# Side-chain swaps in a minibinder against a DksA C4-type domain protein

A tyrosine, set in a loop between a leucine and a glutamate, is the landmark of this site, which also takes in nearby β-strands. The target is a DksA C4-type domain-containing protein from Actinomycetota, and the binder is a helical minibinder of 74 residues. All structures and binding effects described here were predicted by computer, and none is an experimental finding.

Target sequence: MDDPFDHIRARFSRLYEPYISIGKGWYPLLLELDAELTTIDPDLRYAQIKEKWGELRVYTTSDIDVVRAAIHRAEAKSRITCESCGAAGSMCKRGSWYRTLCESCAAESNYVPHQAR

Starting binder: GNEEEFVDKLDPEIQELIKTAPKIAQQNEPDQEEQNQATLIRIALKIFQKLDSKDPEKKRRLFRFFILLLAMLQ

Here is the predicted structure of the unmutated complex.
């Protein structure tokens, strides 16, 4: 296990496997969110933490609005943070795969910018 | 907080169904999402049919549990 998430895995509800699958560029995002959630609700348990469609997704057993808001802010930051390296990034695609990446990480992995606006 | 303790107090048949549901919700197979939703709904309906309780808090906790699982599939 080469990630800094032993404490976060220990906070998973025992009903769920403590899988965490995100790129290193988002490690600070998740660590900061976990610290904030610990202050808000020390009894909080995680259910799932993952990347989906280029965005961070965090699910907990809490239904407190302040927790939900903190999670939404972290997820919003993930949409502009390169998942690979942590630099400013944007939505990119490669075929049917989506990732939030900076220009150099996207080029290295053959992703191209995706956001029609 | 007390979700695990709540589950431990349910009938053993219901506990077994509850143990299956998170495994389905944690799957990442995109082409199975609709089938996984249907399976979760089927499990939820079976649990609520077997639940012989007038305790509204028990029903609320089970409802919240399945709402979370369905959200995880999306």
């Amino acid at each position: 296990m080469d990630d800094p998430f032993d404490h976060i895995r220990a906070r998973f509800s025992r009903l769920y496997e403590p899988y965490i699958s995100i790129g290193k560029g988002w490690y600070p995002l998740l660590l900061e969110l976990d610290a904030e959630l610990t202050t808000i609700d020390p009894d909080l348990r995680y259910a799932q933490i993952k990347e989906k469609w280029g965005e961070l997704r965090v699910y907990t057993t809490s239904d407190i609005d302040v927790v939900r808001a903190a999670i939404h802010r972290a997820e919003a930051k993930s949409r502009i943070t390169c998942e690979s390296c942590g630099a400013a990034g944007s939505m990119c695609k490669r075929g049917s795969w989506y990732r939030t990446l900076c220009e150099s990480c996207a080029a290295e992995s053959n992703y191209v910018p995706h956001q029609a606006r | 907080g007390n979700e695990e303790e709540f589950v431990d107090k349910l009938d053993p048949e219901i506990q077994e169904l509850i143990k299956t549901a998170p495994k389905i919700a944690q799957q990442n197979e995109p082409d199975q999402e609709e089938q996984n939703q249907a399976t979760l709904i089927r499990i939820a309906l079976k649990i609520f049919q077997k639940l012989d309780s007038k305790d509204p808090e028990k029903k609320r906790r089970l409802f919240r549990f399945f709402i979370l699982l369905l959200a995880m599939l999306q």

Each trial made one or more swaps in the best design so far and was judged against that design.

## Trial 1: N28Y+M72Q+Q74D

The binder's Met72, in helix 4, lay against target Tyr16, Ala47, Gln48 and Tyr59, with its backbone hydrogen-bonded to Lys50. Binder Asn28 grazed target Gln48 and Lys50, and the backbone of binder Gln74 bonded to target Lys52.

The variant was predicted to bind far more weakly. Gln72 gained a hydrogen bond to target Gln48 but lost Tyr16 and Ala47, while Asp74 kept the backbone bond and Tyr28 only brushed Lys52. A polar amide may be a poor substitute for methionine between aromatic rings, though the three swaps were not separated.

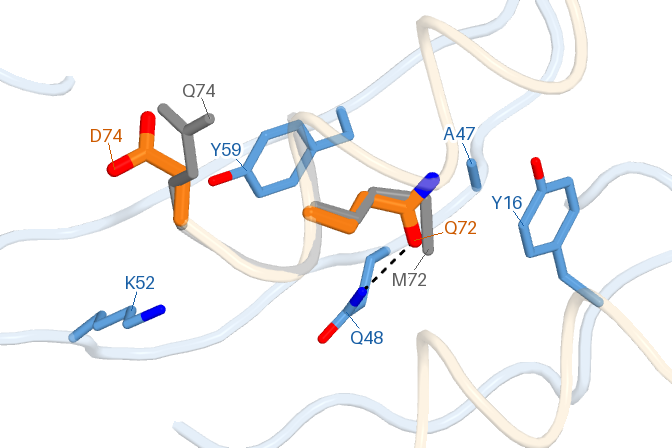
M72Q and Q74D near target Tyr16, Ala47, Gln48, Lys52 and Tyr59, with old side chains gray, new ones orange and target residues blue. In every panel, a dashed line is a polar contact in that particular model; a bond that most other predictions lack is treated as absent in the text.

## Trial 2: P22M+A71N+M72L

Besides Met72, this trial changed binder Pro22, which rested on target Leu15 and Tyr16, and binder Ala71, whose backbone bonded to target Tyr59.

With these swaps, the binder was expected to bind much worse. Met22 kept proline's partners, but Asn71 lost the bond to Tyr59 and Leu72 lost Ala47. Binder Gln26 and Leu68 also shed contacts, suggesting a disturbed fit across the site.

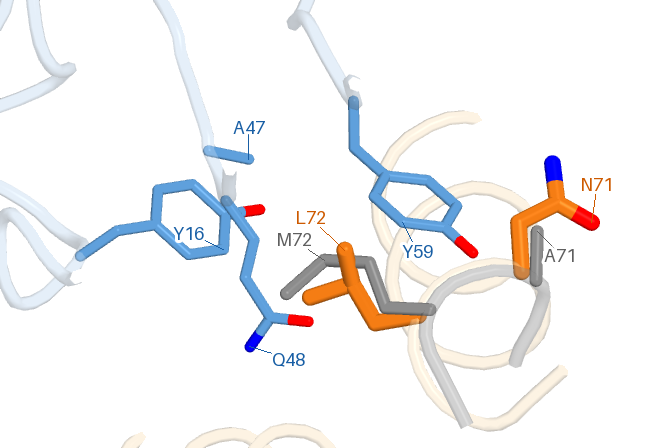
M72L and A71N near target Tyr16, Ala47, Gln48 and Tyr59.

## Trial 3: D31G+R64A+L73I

Binder Arg64 formed a salt bridge with target Asp63, and the backbone of binder Leu73 bonded to target Lys52. The binder's loop residue Asp31 had no lasting contact.

Together the swaps left predicted binding about as it was, and none was kept. Ile73 preserved the backbone bond, Gly31 stayed clear of the target, and Ala64 gave up the salt bridge. That bridge may be worth little, as is common where water competes for the charges.

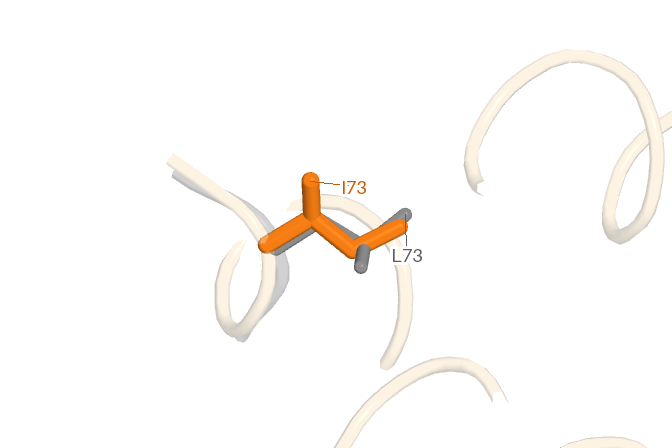
L73I, with no target residue close enough to be drawn.

## Trial 4: M72V+L73E+Q74Y

These swaps replaced the binder's last three residues, whose backbones bonded to target Lys50 and Lys52, and removed the methionine from between the target's tyrosines.

Against the target, this variant performed far worse in the prediction. It had no reliable placement, so its contacts could not be read. Valine is shorter than methionine and less suited to a helix, which is one possible cause.

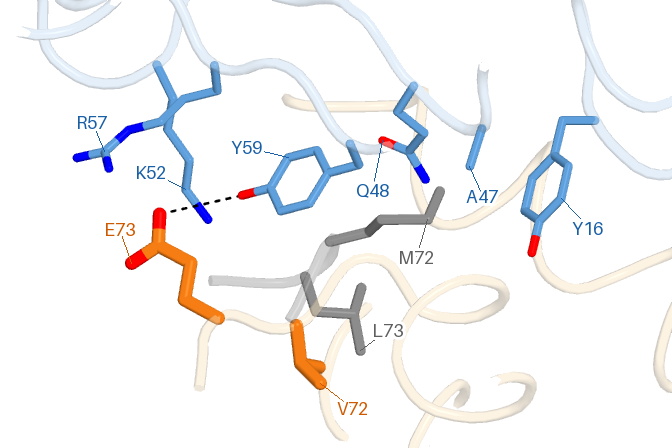
M72V and L73E near target Tyr16, Ala47, Gln48, Lys52, Arg57 and Tyr59.

## Trial 5: E3Q

The binder's Glu3, in helix 1, leaned against target Leu15.

In the E3Q variant, the modelled hold on the target was essentially unchanged, and Glu3 stayed. Gln3 kept Leu15, reached Thr61 and hydrogen-bonded to Tyr16. Extra contacts need not help, since a new hydrogen bond often just replaces one to water.

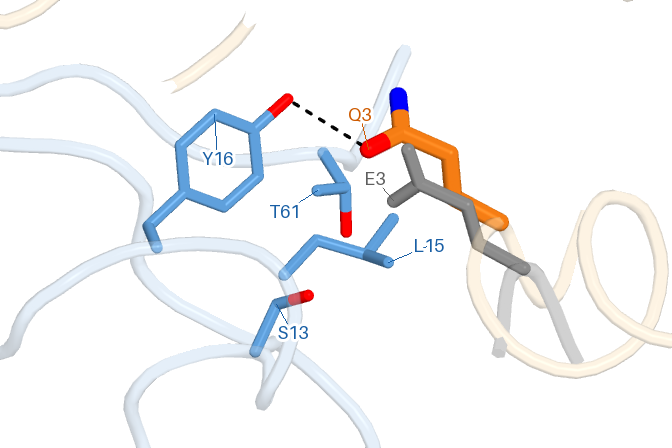
E3Q near target Ser13, Leu15, Tyr16 and Thr61.

## Trial 6: Q26E+N28T+F65L

Binder Gln26 lay against target Tyr16 and hydrogen-bonded to the backbones of Glu17 and Ala47. Binder Asn28 skimmed target Gln48 and Lys50, and binder Phe65 skimmed target Leu15 and Tyr16.

For the binder carrying these swaps, computed association was strongly disfavored. No dependable binding arrangement emerged, so contacts could not identify the cause. Even a residue with little target contact, such as Phe65, might matter by supporting the binder's fold.

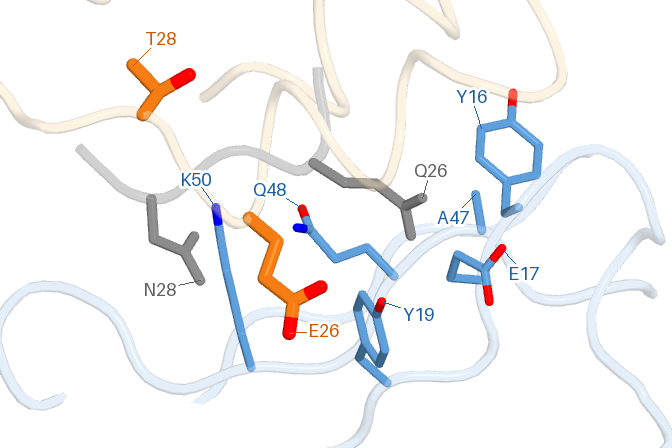
Q26E and N28T, overlaid on the earlier design's pose, near target Tyr16, Glu17, Tyr19, Ala47, Gln48 and Lys50.

## Trial 7: E4S+A25V+Q74H

Binder Glu4 nestled against target Ser13 and Arg14, hydrogen-bonding to both. Binder Ala25 grazed target Gln48, and binder Gln74 made its backbone bond to target Lys52.

This variant was predicted to bind more weakly. Ser4 still bonded to Arg14 but lost Ser13, Val25 made no lasting contact, and His74 kept the backbone bond. Binder Pro22 also lost target Leu15, and binder Gln26 lost Ala47. Serine's short reach or a shift of helix 2 could be responsible.

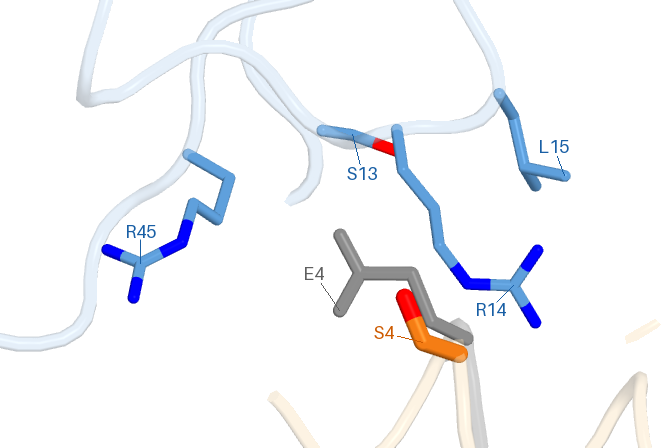
E4S near target Ser13, Arg14, Leu15 and Arg45.

## Trial 8: L69V+A71Q+L73I

In the binder's helix 4, Leu69 touched target Tyr16, while the backbones of Ala71 and Leu73 bonded to target Tyr59 and Lys52.

Making these swaps was expected to worsen binding. Val69 fell short of Tyr16, Gln71 touched Tyr59 without the backbone bond, and Ile73 kept its bond. Binder Gln26 also left Tyr16, and new backbone bonds from helix 2 to target Gln48 and Lys50 evidently did not compensate. Thinner cover over Tyr16 is a plausible cause.

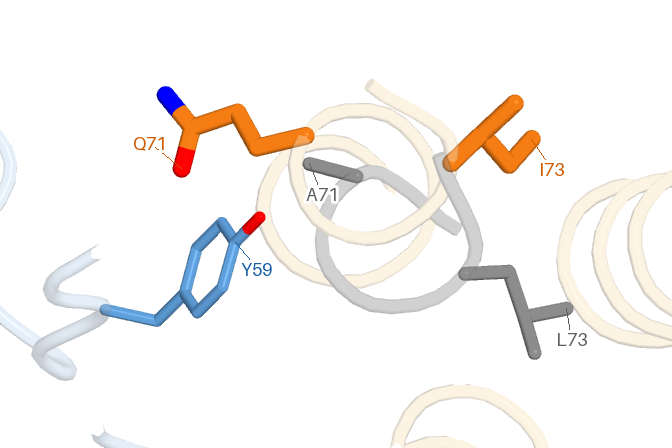
A71Q and L73I near target Tyr59.

## Trial 9: P22I

The binder's Pro22, in helix 2, sat against target Leu15 and Tyr16.

The swap strengthened predicted binding, and this variant became the best design so far. Ile22 touched the same residues, so no new partner explained the gain. Its branched hydrocarbon side chain may fit the leucine and the aromatic ring more closely than proline did.

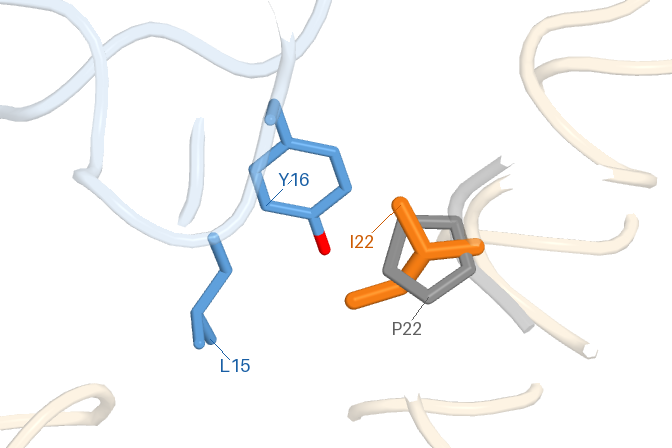
P22I near target Leu15 and Tyr16.

## Trial 10: E4N+Q26F+M72N

All three binder positions were well connected: Glu4 to target Ser13, Arg14 and Leu15, Gln26 to target Tyr16, Glu17 and Ala47, and Met72 to Tyr16 and the target's strands.

The variant was computed to perform far worse and could not be placed with confidence. Shortening Glu4, removing the hydrogen-bonding side chain at 26 and making position 72 small and polar could each have contributed.

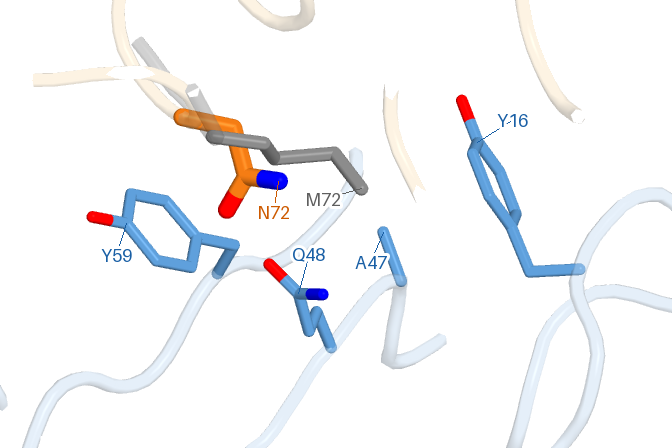
M72N, overlaid on the earlier design's pose, near target Tyr16, Ala47, Gln48 and Tyr59.

## Trial 11: M72L

Here binder Met72 was changed alone. It touched target Tyr16, Ala47, Gln48 and Tyr59, and its backbone bonded to Lys50.

The variant's modelled hold on the target was weaker. Leu72 kept every partner, so the contacts did not account for the loss. Being hydrophobic was apparently not enough, and methionine's long, flexible chain may settle between the tyrosines better than a branched one.

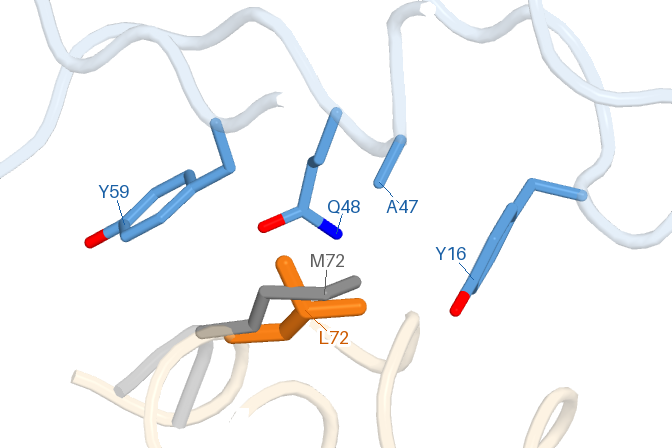
M72L near target Tyr16, Ala47, Gln48 and Tyr59.

## Trial 12: A71W

Binder Ala71 met target Tyr59 through a backbone hydrogen bond.

With tryptophan there, predicted association was on par with the best design so far, and alanine stayed. Trp71 kept the bond and added contact with Tyr59. The position seemed to have room for bulk without rewarding it.

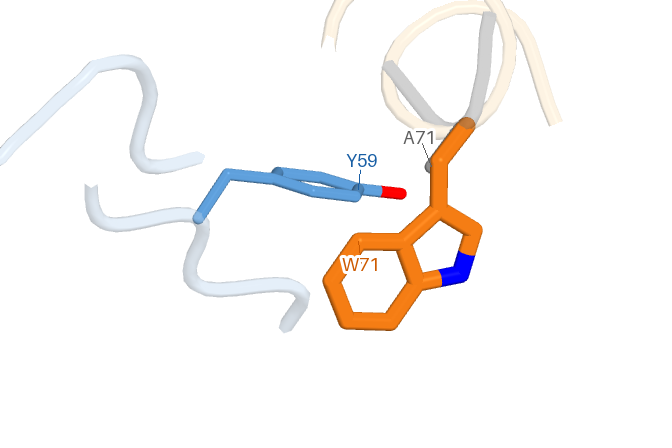
A71W near target Tyr59.

## Trial 13: G1S+Q26E+D31G

Binder Gly1 and Asp31 had no lasting target contacts. Binder Gln26 touched target Tyr16 and bonded to the backbones of Glu17 and Ala47.

This variant was predicted to bind more strongly, and all three swaps joined Ile22 in the best design so far. Glu26 kept Tyr16 and the Glu17 backbone bond and now lay against Glu17, but lost Ala47. Ser1 grazed target Arg45, and Gly31 stayed clear. In helix 4, Leu68 gained target Thr60 and Ala71 settled against Tyr59, while Met72 lost Ala47.

A small reseating of the binder may explain the gain, but no single swap could be credited. Q26E had also appeared in trial 6, so its effect could not be read from either combination.

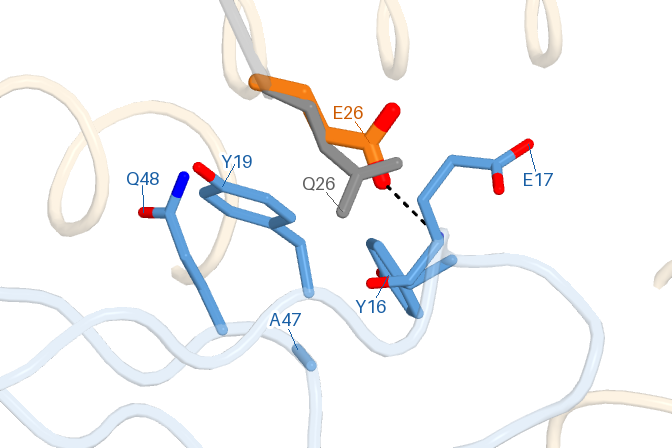
Q26E near target Tyr16, Glu17, Tyr19, Ala47 and Gln48.

## Trial 14: S1E+E4Q+M72Y

Binder Ser1 brushed target Arg45, and binder Glu4 bonded to target Ser13 and Arg14. Binder Met72 lay against target Tyr16, Gln48 and Tyr59.

With these swaps, binding was expected to be much worse, and no trustworthy arrangement was found. A rigid ring at 72 may crowd the target's tyrosines, and Gln4 lacks the charge that complements Arg14. Neither effect was isolated.

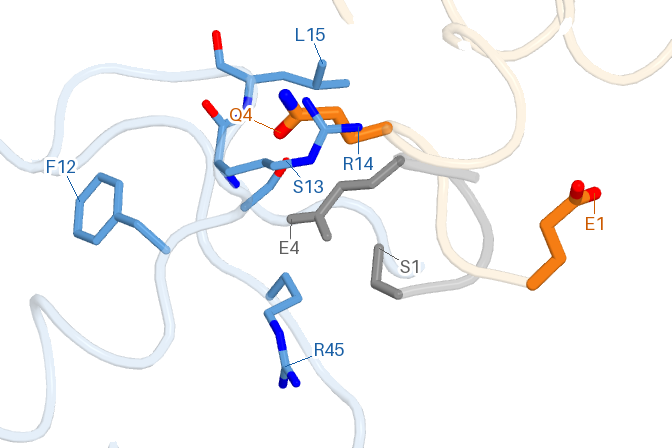
E4Q and S1E, overlaid on the earlier design's pose, near target Phe12, Ser13, Arg14, Leu15 and Arg45.

## Trial 15: A71D

Binder Ala71 now both touched target Tyr59 and bonded to it through the backbone.

The swap left computed binding about the same and was not kept. Asp71 preserved both interactions. Alanine, tryptophan and aspartate all kept the backbone bond, whereas the asparagine and glutamine variants, which carried other swaps, lost it and fared worse. The bond may matter more than the side chain.

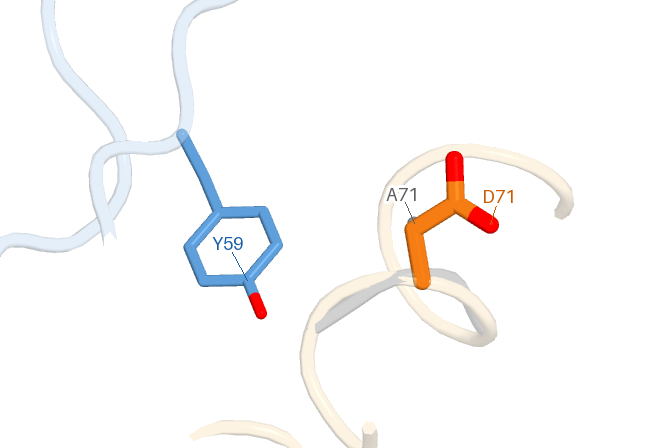
A71D near target Tyr59.

## Trial 16: E3Q

This swap was repeated in the updated binder, where Glu3 still leaned on target Leu15.

The variant was predicted to perform on par with the best design so far, and Glu3 stayed. This time Gln3 touched only Leu15. Both versions suggested that charge matters little here.

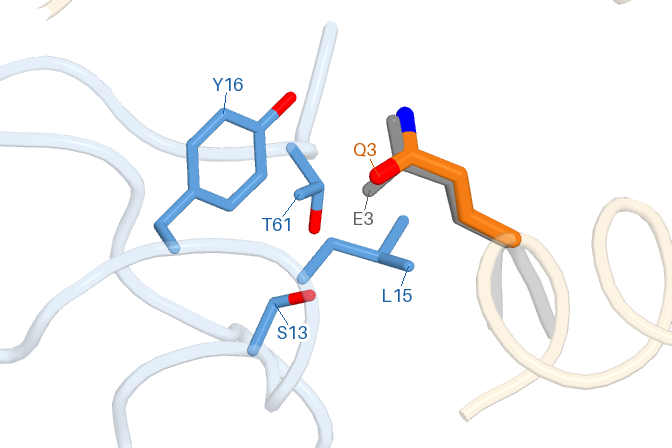
E3Q near target Ser13, Leu15, Tyr16 and Thr61.

## Trial 17: R61K

The binder's Arg61, in helix 4, had no persistent contact with the target.

The variant's modelled hold was about the same, and arginine stayed. Lys61 also remained clear of the target and kept the positive charge, so the interface probably saw little difference.

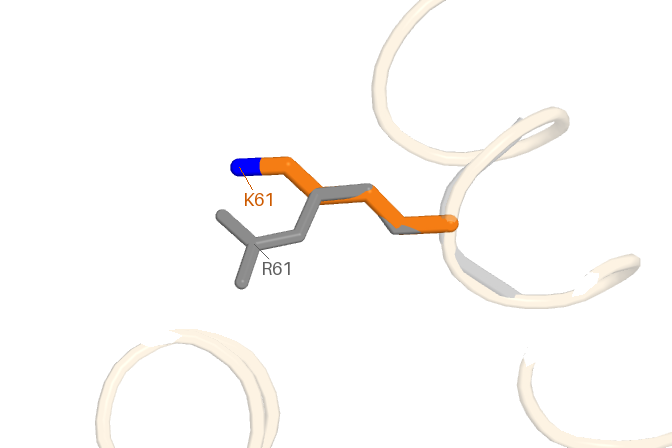
R61K, with no target residue close enough to be drawn.

## Trial 18: D52G

The binder's Asp52 sat in a loop without lasting target contact.

With glycine there, predicted association was about equal, and the swap was not adopted. Gly52 made no contact either, and the loop apparently tolerated the added flexibility.

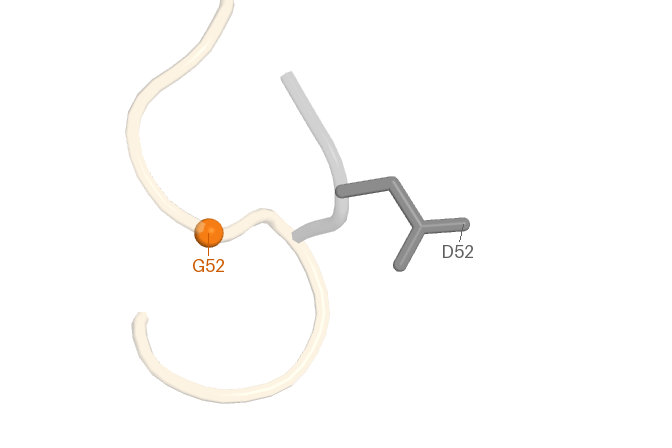
D52G, with the old binder overlaid on the new pose and no target residue close enough to be drawn.

## The final design

The best design overall came from trial 13 and carried G1S+P22I+Q26E+D31G. It was predicted to bind better than the start, with a confidently modelled interface.

Final binder: SNEEEFVDKLDPEIQELIKTAIKIAEQNEPGQEEQNQATLIRIALKIFQKLDSKDPEKKRRLFRFFILLLAMLQ

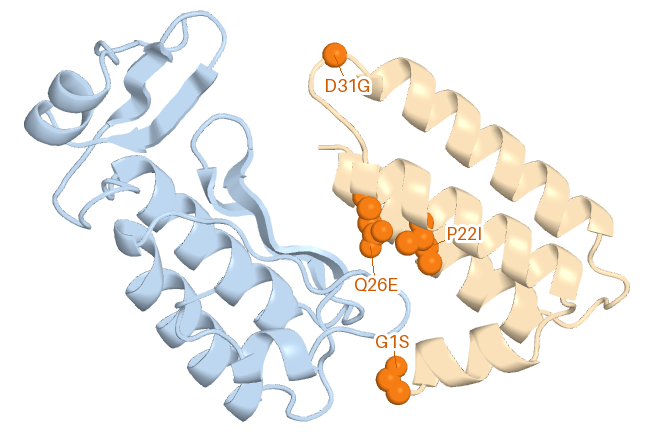
The whole final complex, with the target pale blue, the binder pale orange and side chains that differ from the start as orange spheres.

## What this target wants from a binder

The predictions favor hydrophobic cover for target Leu15 and Tyr16, supplied by binder Ile22 and Leu69, with Val7 also meeting Leu15. They favor methionine at binder position 72, against target Tyr16, Gln48 and Tyr59. Every variant replacing it fared worse, although only leucine was tried alone.

Around this core, the favored design used polar partners: binder Glu4 and Asp8 for target Ser13 and Arg14, and binder Glu26 for the target's Glu17 backbone. The backbone of binder residues 71 to 74 bonded to target Tyr59, Lys50, Lys52 and Arg57. Binder Pro30 against target Trp53 and a salt bridge from binder Glu33 to target Lys52 also appeared, but neither binder position was varied.

Binder positions 3, 52, 61 and 71 tolerated the single swaps tried, and the salt bridge from Arg64 seemed dispensable. The predictions argue against replacing Met72 and, less directly, against changing Glu4, shortening Leu69 or losing the backbone bond to target Tyr59. They favor a close fit around the target's tyrosines over simply adding bulk or hydrogen bonds.